# Shaping an antibody Fv against a bacterial antitoxin

The target was an antitoxin from Alphaproteobacteria: MPQVRAVPASDFSRNFGKYQDEAIKAGVINVTSHGRVVGAYLSATELEHFERLKRREREVLKIGELDDDTLAAIEAAEYGVEPR

The starting Fv, numbered sequentially along each chain: VH: DVQLQESGPSLVKPSQTLSLTCSVTGDSIKYMVLSWIRKFPGNRLEYMGYVLPNGEAYYNPSLKSRISITRDTSKNQYYLDLNSVTTEDTATYYCANDDLDYWGQGTLVTVSA VL: DIVLTQSPATLSVTPGNSVSLSCRASQSIKDFLHWYQQKSHESPRLLIKYASELESGIPSRFRGRGRGTRFRLSINSVETEDFGMYFCQQTWDDPLTFGGGTKLEIK

Predicted structure:
Amino acid sequence: MPQVRAVPASDFSRNFGKYQDEAIKAGVINVTSHGRVVGAYLSATELEHFERLKRREREVLKIGELDDDTLAAIEAAEYGVEPR
Amino acid sequence: DVQLQESGPSLVKPSQTLSLTCSVTGDSIKYMVLSWIRKFPGNRLEYMGYVLPNGEAYYNPSLKSRISITRDTSKNQYYLDLNSVTTEDTATYYCANDDLDYWGQGTLVTVSA
Amino acid sequence: DIVLTQSPATLSVTPGNSVSLSCRASQSIKDFLHWYQQKSHESPRLLIKYASELESGIPSRFRGRGRGTRFRLSINSVETEDFGMYFCQQTWDDPLTFGGGTKLEIK
């Protein structure tokens, strides 16, 4: 299983190609500045996954206009299905 | 303006778990990456690992999964646990930022019967 | 693991003279080599990053050079506050590793 990595921004900029290759294995490279995560570089595969998750989050927000019983039924049925 | 301070017991018996705290003042640890490093007698330095904001950690393979690095954002603290210690784990332990350009004061831990 | 070998282990010098410390890497690490100073009872202090970049607040008498597998730290006109341990450290590959150190002591 790939591990999430943290890389200082100066390291990242000095060797982008290395970290691009590492992102293929790790999925995500966290980029730090002054000891703090300021962003991340995602492999193309992880970016697709992230975008799917964002679509589901937007659908849940629209569902937030529904009652709680309906939300529970939707959540119980939906997991494990690839979002369209 | 950020300060790091290690704390914990100075003496630990063999086979026990060494537990240290790094207290951070001057900023929130919410998005920080913090590292642990130790210095053995004889001046050998060993990078131990770090923990990410999401709780995932990288550990030096030399520690053979004896190590756990965790954090508590509500207390603004990081923790180091090293299991099953031996006298070979006697060292000064430091916390530092991930760039290793700012270090805590260090705390000496002696492992002795 | 990338092994960093520092030489000499101990270097005796009279204040005012210049010295050069060596660090050799077991494989190419490009310029991902950093230098630290540690005085007695103090935490390590970053001196040089990326082989040659002087850290803010470090006196200009410190100079780093090298690339690949061979690196040197030079101290021009050593001052009494410069005595202590010097470590090289690499960030090219995990795990991050340190050299064994060079002790700089008064002659």

All structures and binding effects here were model predictions and may differ from what experiments would show.

## Contacts with the target's strands and helices

The first step combined heavy S28D, Y31F and E56Y with light Y50W. Heavy Ser28 and Tyr31 had made backbone hydrogen bonds to target Arg36 and Val37, and heavy Glu56 had touched target Val4. Light Tyr50 had hydrogen-bonded to target Ser10 and Asp11 while resting against Arg14. Placed in the starting design, these substitutions shifted predicted binding unfavorably. The complex could not be modelled reliably, so the cause was unclear, and the starting design remained the baseline.

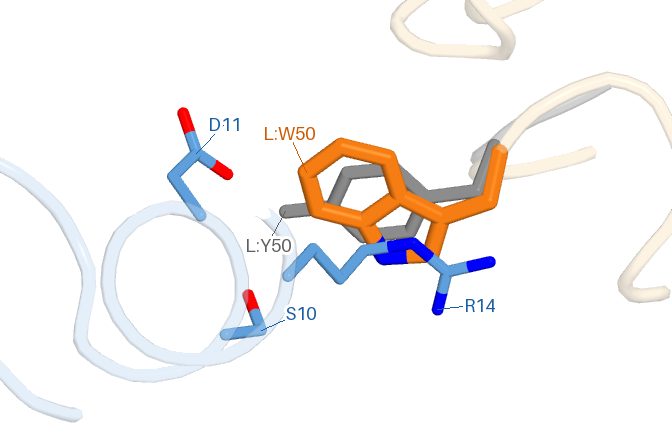
Light Y50W beside target Ser10, Asp11 and Arg14, with the old side chain gray, the new one orange and target residues blue. Each close-up shows one of several predicted models, with close polar atoms joined by dashes; the text counts only contacts that most of the models share.

Next came heavy Y31F, M32Y and D98V. Alongside heavy Tyr31 and its backbone bond, heavy Met32 had grazed target Gly35 and Arg36, and heavy Asp98 had hydrogen-bonded to target Thr32. The set yielded a far tighter predicted binder, which became the baseline. Heavy Phe31 kept the backbone bond, and heavy Tyr32 lay against target Gly35 and Arg36. Heavy Val98 covered target Thr32, which now hydrogen-bonded to heavy Asp99. The interface probably benefited from closer packing while that threonine kept a polar partner.

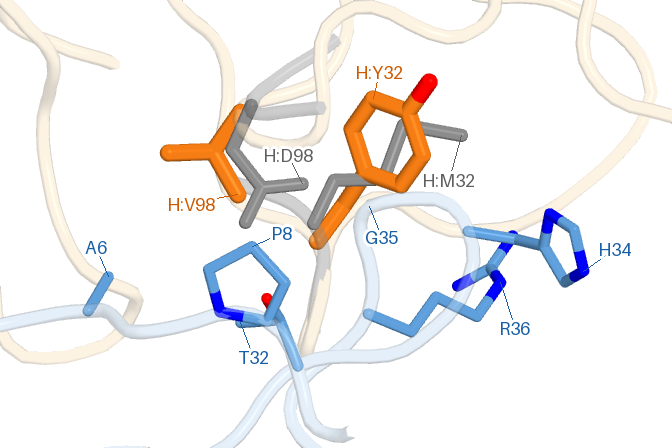
Heavy D98V and M32Y near target Thr32, Gly35 and Arg36.

Light F32W and Y50I replaced two rings lying against target Asp11 and Arg14. Recognition was predicted to deteriorate sharply. Light Trp32 reached target Asn15 and Tyr19 but left Arg14, while light Ile50 made none of tyrosine's hydrogen bonds. Those losses plausibly outweighed the new contacts.

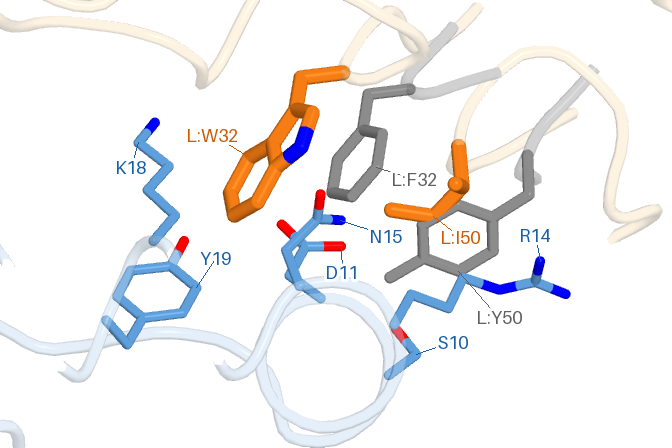
Light F32W and Y50I near target Ser10, Asp11, Arg14, Asn15 and Tyr19.

Heavy F31I was paired with light D31W. The phenylalanine had bonded to target Val37 through its backbone, and the aspartate had formed a salt bridge with target Arg14. In the baseline, the pair shifted computed binding unfavorably. Heavy Ile31 added contact with target Arg36, but light Trp31 only brushed target Arg14, making the lost salt bridge the likelier cost.

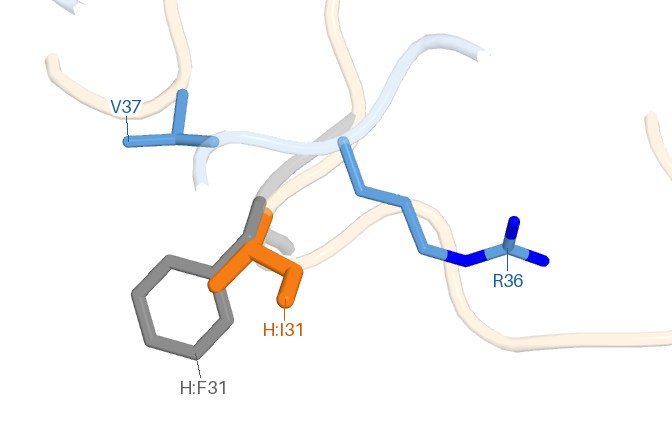
Heavy F31I beside target Arg36 and Val37.

## The target's N-terminal segment and the region around Arg36

Light K30S and D94Q changed a lysine that had skimmed target Arg14 and Asn15 and an aspartate with no stable partner in this baseline. They yielded a tighter predicted binder and were carried forward. Light Ser30 made no lasting contact, whereas light Gln94 hydrogen-bonded to target Arg5 and the Val4 backbone. Heavy Tyr50 and Tyr58 also closed onto target Val4. An amide both donates and accepts hydrogen bonds, which may have suited this segment.

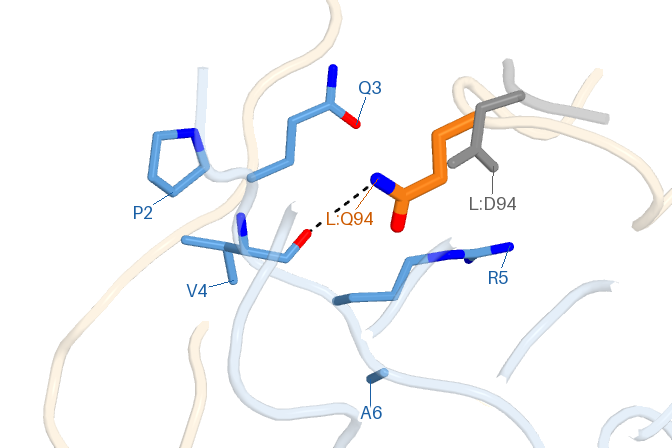
Light D94Q beside target Gln3, Val4 and Arg5.

Heavy N97T and light Q94E altered an asparagine resting on target Gly35 and the newly installed glutamine. Modelled recognition deteriorated. Heavy Thr97 kept its contact, and light Glu94 formed a salt bridge with target Arg5. However, target Val4 lost its backbone hydrogen bond and its contacts with both heavy tyrosines. Charge pairing apparently could not replace that arrangement.

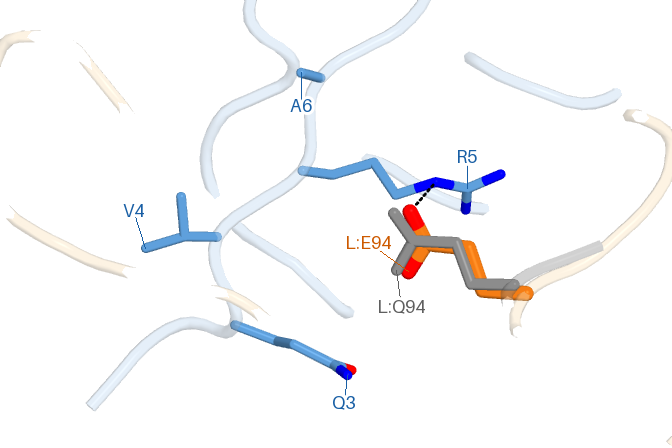
Light Q94E beside target Val4 and Arg5.

In heavy D27T, V33R and P53R, the old residues had supplied, respectively, a salt bridge to target Arg36, a backbone bond to Gly35 and packing against Val37. The substitutions shifted predicted binding very unfavorably, and no dependable binding geometry emerged. Two long cations may have crowded the site or repelled target Arg36.

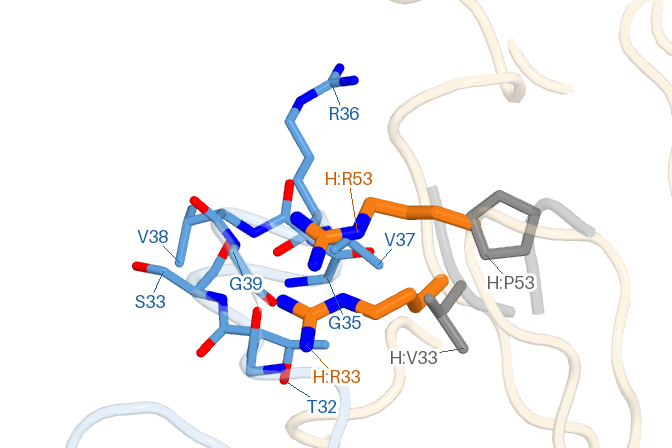
Heavy V33R and P53R, laid onto the earlier design's pose, near target Gly35, Arg36 and Val37.

Heavy F31I returned, now with light S52D, D93S and P95L. Heavy Phe31 had held its backbone bond, and light Asp93 had paired with target Lys18 while sitting near target Glu22. Light Ser52 and Pro95 had lacked stable contacts. The combination yielded a tighter predicted binder and became the baseline. Heavy Ile31 again leaned on target Arg36, light Ser93 grazed target Arg5, and light Asp52 and Leu95 stayed unengaged. Added packing or relief from target Glu22's repulsion could have helped, even though hydrogen bonds to target Arg5 and Arg36 were lost.

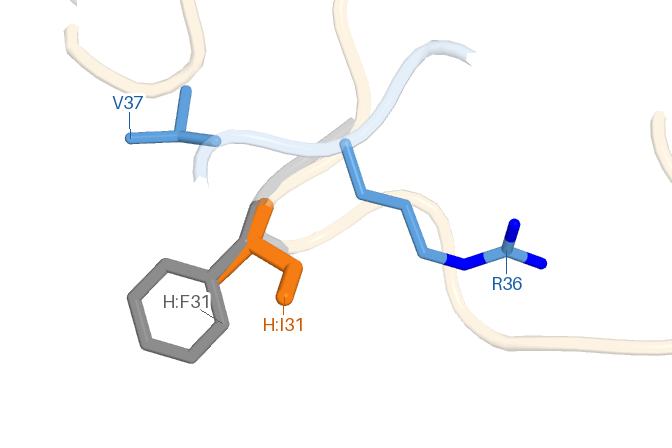
Heavy F31I with target Arg36 and Val37.

## Packing and polar contacts across both chains

Heavy L52G and V98A accompanied light Y50W. The leucine had covered target Val4 and Asn30, the valine target Thr32, and the tyrosine target Ser10, Asp11 and Arg14. Recognition was expected to deteriorate greatly. The smaller heavy residues gave up most of their packing, and light Trp50 kept a hydrogen bond to target Asp11 but lost those to its backbone and to Ser10. Both chains probably contributed to the decline.

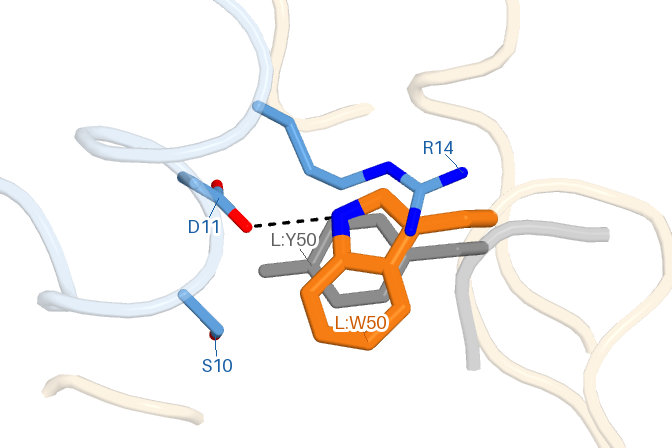
Light Y50W with target Ser10, Asp11 and Arg14.

Heavy Y50W and L52R came with light Q94H. The old residues had together gripped target Val4, Arg5 and Ala6, partly through hydrogen bonds to their backbone. Placed in the baseline, the trio shifted computed binding very unfavorably. The model found no convincing placement, so crowding by the larger side chains remained only a guess.

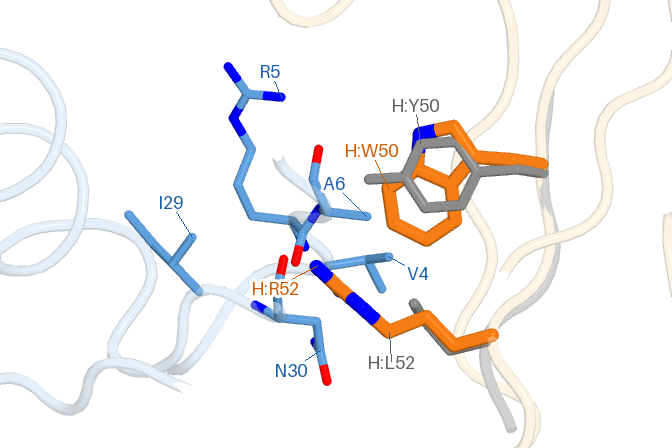
Heavy Y50W and L52R, laid onto the earlier design's pose, near target Val4, Arg5, Ala6 and Asn30.

Another step joined heavy D99Y to light F32L and Q94V. Heavy Asp99 had hydrogen-bonded to target Thr32 and the backbone of His34 and Gly35. Light Phe32 had touched target Asp11, Arg14 and Tyr19, and light Gln94 target Val4 and Arg5. The result was a far looser predicted binder. Heavy Tyr99 lay along target Ala6 to Pro8, abandoning aspartate's bonds, while both light positions also lost contacts. A compact carboxylate seemed better suited to the target's turn than a ring.

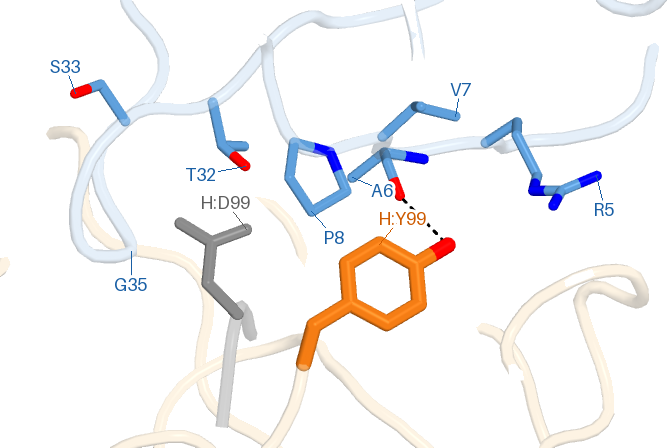
Heavy D99Y among target Ala6, Pro8, Thr32 and Gly35.

Heavy D27P and A57M replaced the salt-bridge partner of target Arg36 and an alanine just within reach of target Val4. Predicted recognition declined. Heavy Pro27 had no lasting contact, heavy Met57 remained peripheral, and heavy Ile31 slipped off target Arg36. Releasing that arginine was the likely cost.

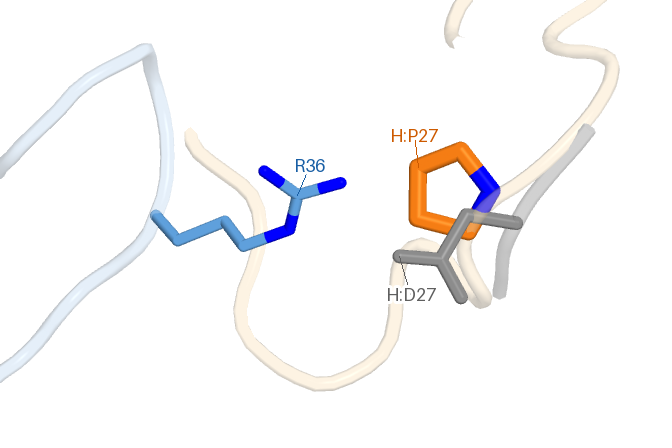
Heavy D27P beside target Arg36.

## Around target His34 and Arg14

Heavy N97R and light D31I changed the asparagine on target Gly35 and the aspartate paired with target Arg14. Together they shifted modelled binding unfavorably. Heavy Arg97 hydrogen-bonded to the backbone of target His34, but heavy Asp101 lost its bond to that histidine, and light Ile31 could form no salt bridge. The new bond apparently did not repay these losses.

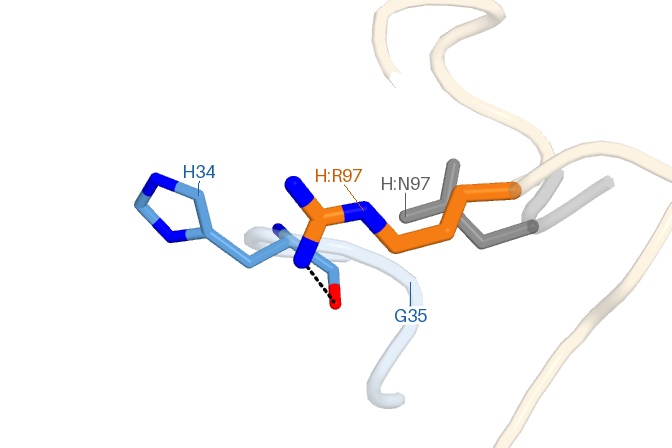
Heavy N97R beside target His34 and Gly35.

Heavy I31P and P53I were combined with light F32L and W92Y. The old heavy residues had lain against target Arg36 and Val37, light Phe32 against target Asp11, Arg14 and Tyr19, and light Trp92 against target Lys18. This yielded a much looser computed binder. Light Tyr92 preserved tryptophan's contacts, but light Leu32 retained only target Asp11, and heavy Ile53 disengaged. Heavy Pro31 held target Val37 but not Arg36, which also lost its salt bridge. The damage was probably cumulative.

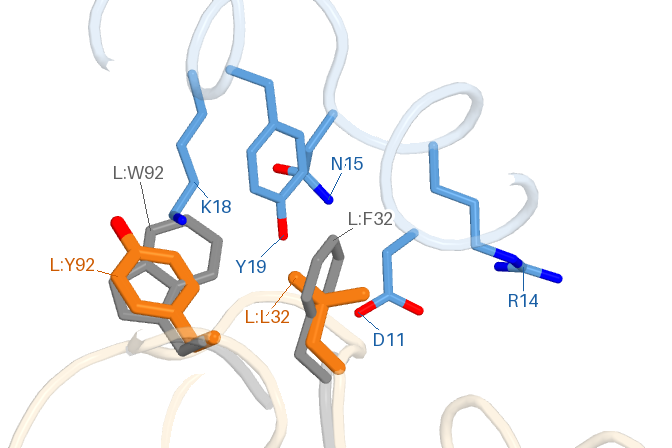
Light F32L and W92Y near target Asp11, Arg14, Lys18 and Tyr19.

Heavy V98N joined light Y50T, S93Y and Q94W. The valine had covered target Thr32, the tyrosine had bonded to target Ser10 and Asp11, and the serine and glutamine had bordered target Arg5. Recognition was predicted to deteriorate. Heavy Asn98 hydrogen-bonded to target Thr32, light Tyr93 skimmed the target's N-terminus, and light Trp94 rested on target Pro2 and Val4. Light Thr50 reached only target Arg14, suggesting that its hydroxyl sat on too short a side chain to replace tyrosine's.

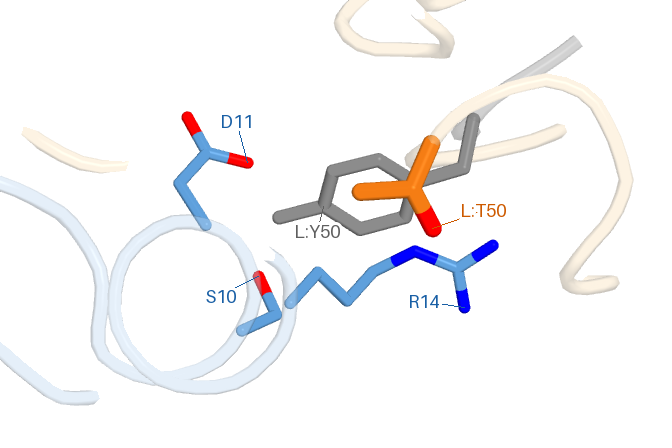
Light Y50T beside target Ser10, Asp11 and Arg14.

Heavy Y58F and D101L, with light D31Q, altered residues that had respectively touched target Val4, hydrogen-bonded to target His34 and paired with target Arg14. They shifted predicted binding unfavorably. Heavy Phe58 and Leu101 only grazed their partners, and light Gln31 made no stable contact. Each substitution removed a hydroxyl or a charge, and any of them might have mattered.

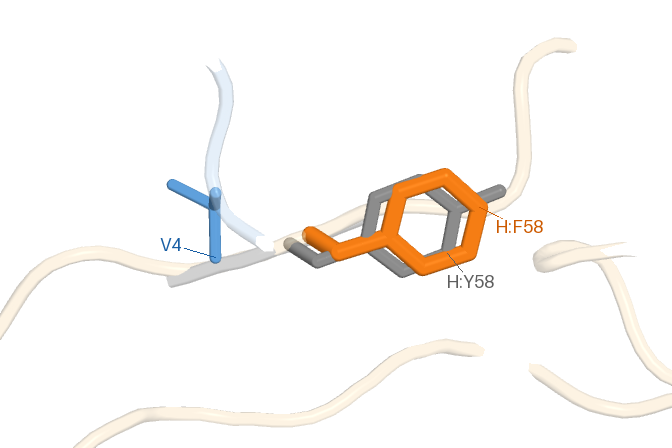
Heavy Y58F beside target Val4.

## The heavy-chain surface near target Val4

Heavy L52R and Y58E replaced two side chains pressed against target Val4. Applied to the baseline, they yielded a far looser predicted binder. Both new residues met target Arg5 instead, heavy Glu58 forming a salt bridge and heavy Arg52 bringing a like charge close. Repulsion and lost hydrophobic cover probably outweighed the ion pair.

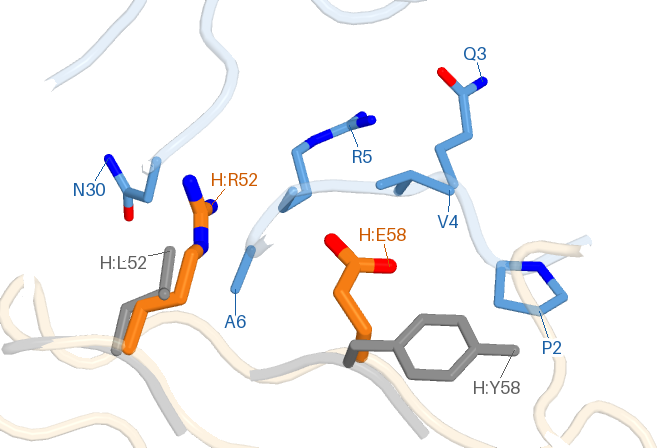
Heavy L52R and Y58E near target Val4, Arg5 and Asn30.

Heavy V33F and E56W enlarged a valine whose backbone had bonded to target Gly35 and a glutamate touching target Val4. Modelled recognition deteriorated sharply. Heavy Phe33 kept the bond and reached target Ala6, Asn30, Thr32 and Val37, while heavy Trp56 added target Pro2. Yet heavy Leu52, Pro53 and Tyr58 all lost contacts, suggesting that the rings displaced well-fitted neighbors.

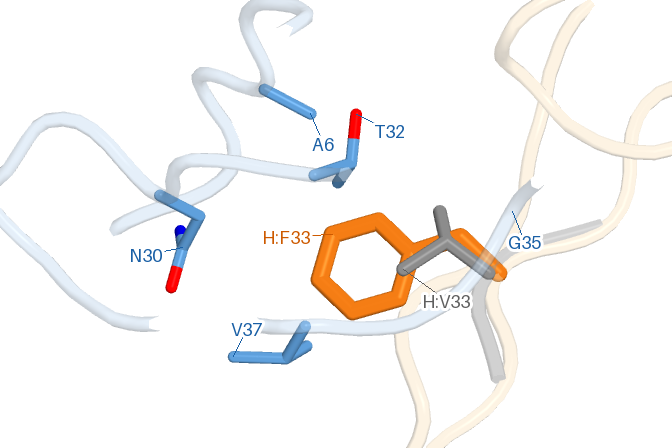
Heavy V33F among target Ala6, Asn30, Thr32, Gly35 and Val37.

## The whole interface

The best design carried heavy Y31I, M32Y and D98V with light K30S, S52D, D93S, D94Q and P95L. It had a confidently modelled interface and was predicted to bind far better than the start.

Its sequence was: VH: DVQLQESGPSLVKPSQTLSLTCSVTGDSIKIYVLSWIRKFPGNRLEYMGYVLPNGEAYYNPSLKSRISITRDTSKNQYYLDLNSVTTEDTATYYCANVDLDYWGQGTLVTVSA VL: DIVLTQSPATLSVTPGNSVSLSCRASQSISDFLHWYQQKSHESPRLLIKYADELESGIPSRFRGRGRGTRFRLSINSVETEDFGMYFCQQTWSQLLTFGGGTKLEIK

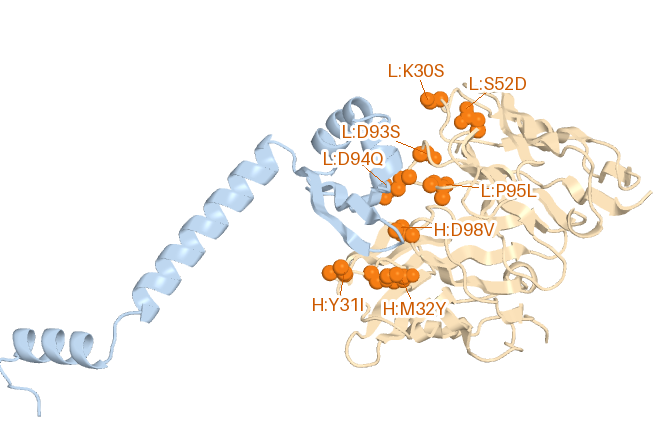
The final complex, with the target pale blue, the binder pale orange and side chains that differ from the start as orange spheres.

Because every step changed several residues, preferences at single positions remained inferences. Around target Thr32 to Val37, the predictions favored backbone pairing through heavy positions 31 and 33, with packing from heavy Ile31, Tyr32, Pro53 and Val98. They also favored aspartates at heavy 27, 99 and 101, facing target Arg36, Thr32 and His34. Target Val4 was best served by the hydrophobic surfaces of heavy Tyr50, Leu52 and Tyr58, with the amide of light Gln94 bonding to its backbone.

On the target's helical face, the predictions favored tyrosine at light 50 for target Ser10 and Asp11, phenylalanine at light 32, and aspartate at light 31 for target Arg14. They disfavored variants that removed these partners, put bulky residues at heavy 33 or 53, or placed arginine at heavy 52. Extra contacts generally failed to improve predicted binding when they came at the cost of this fitted network.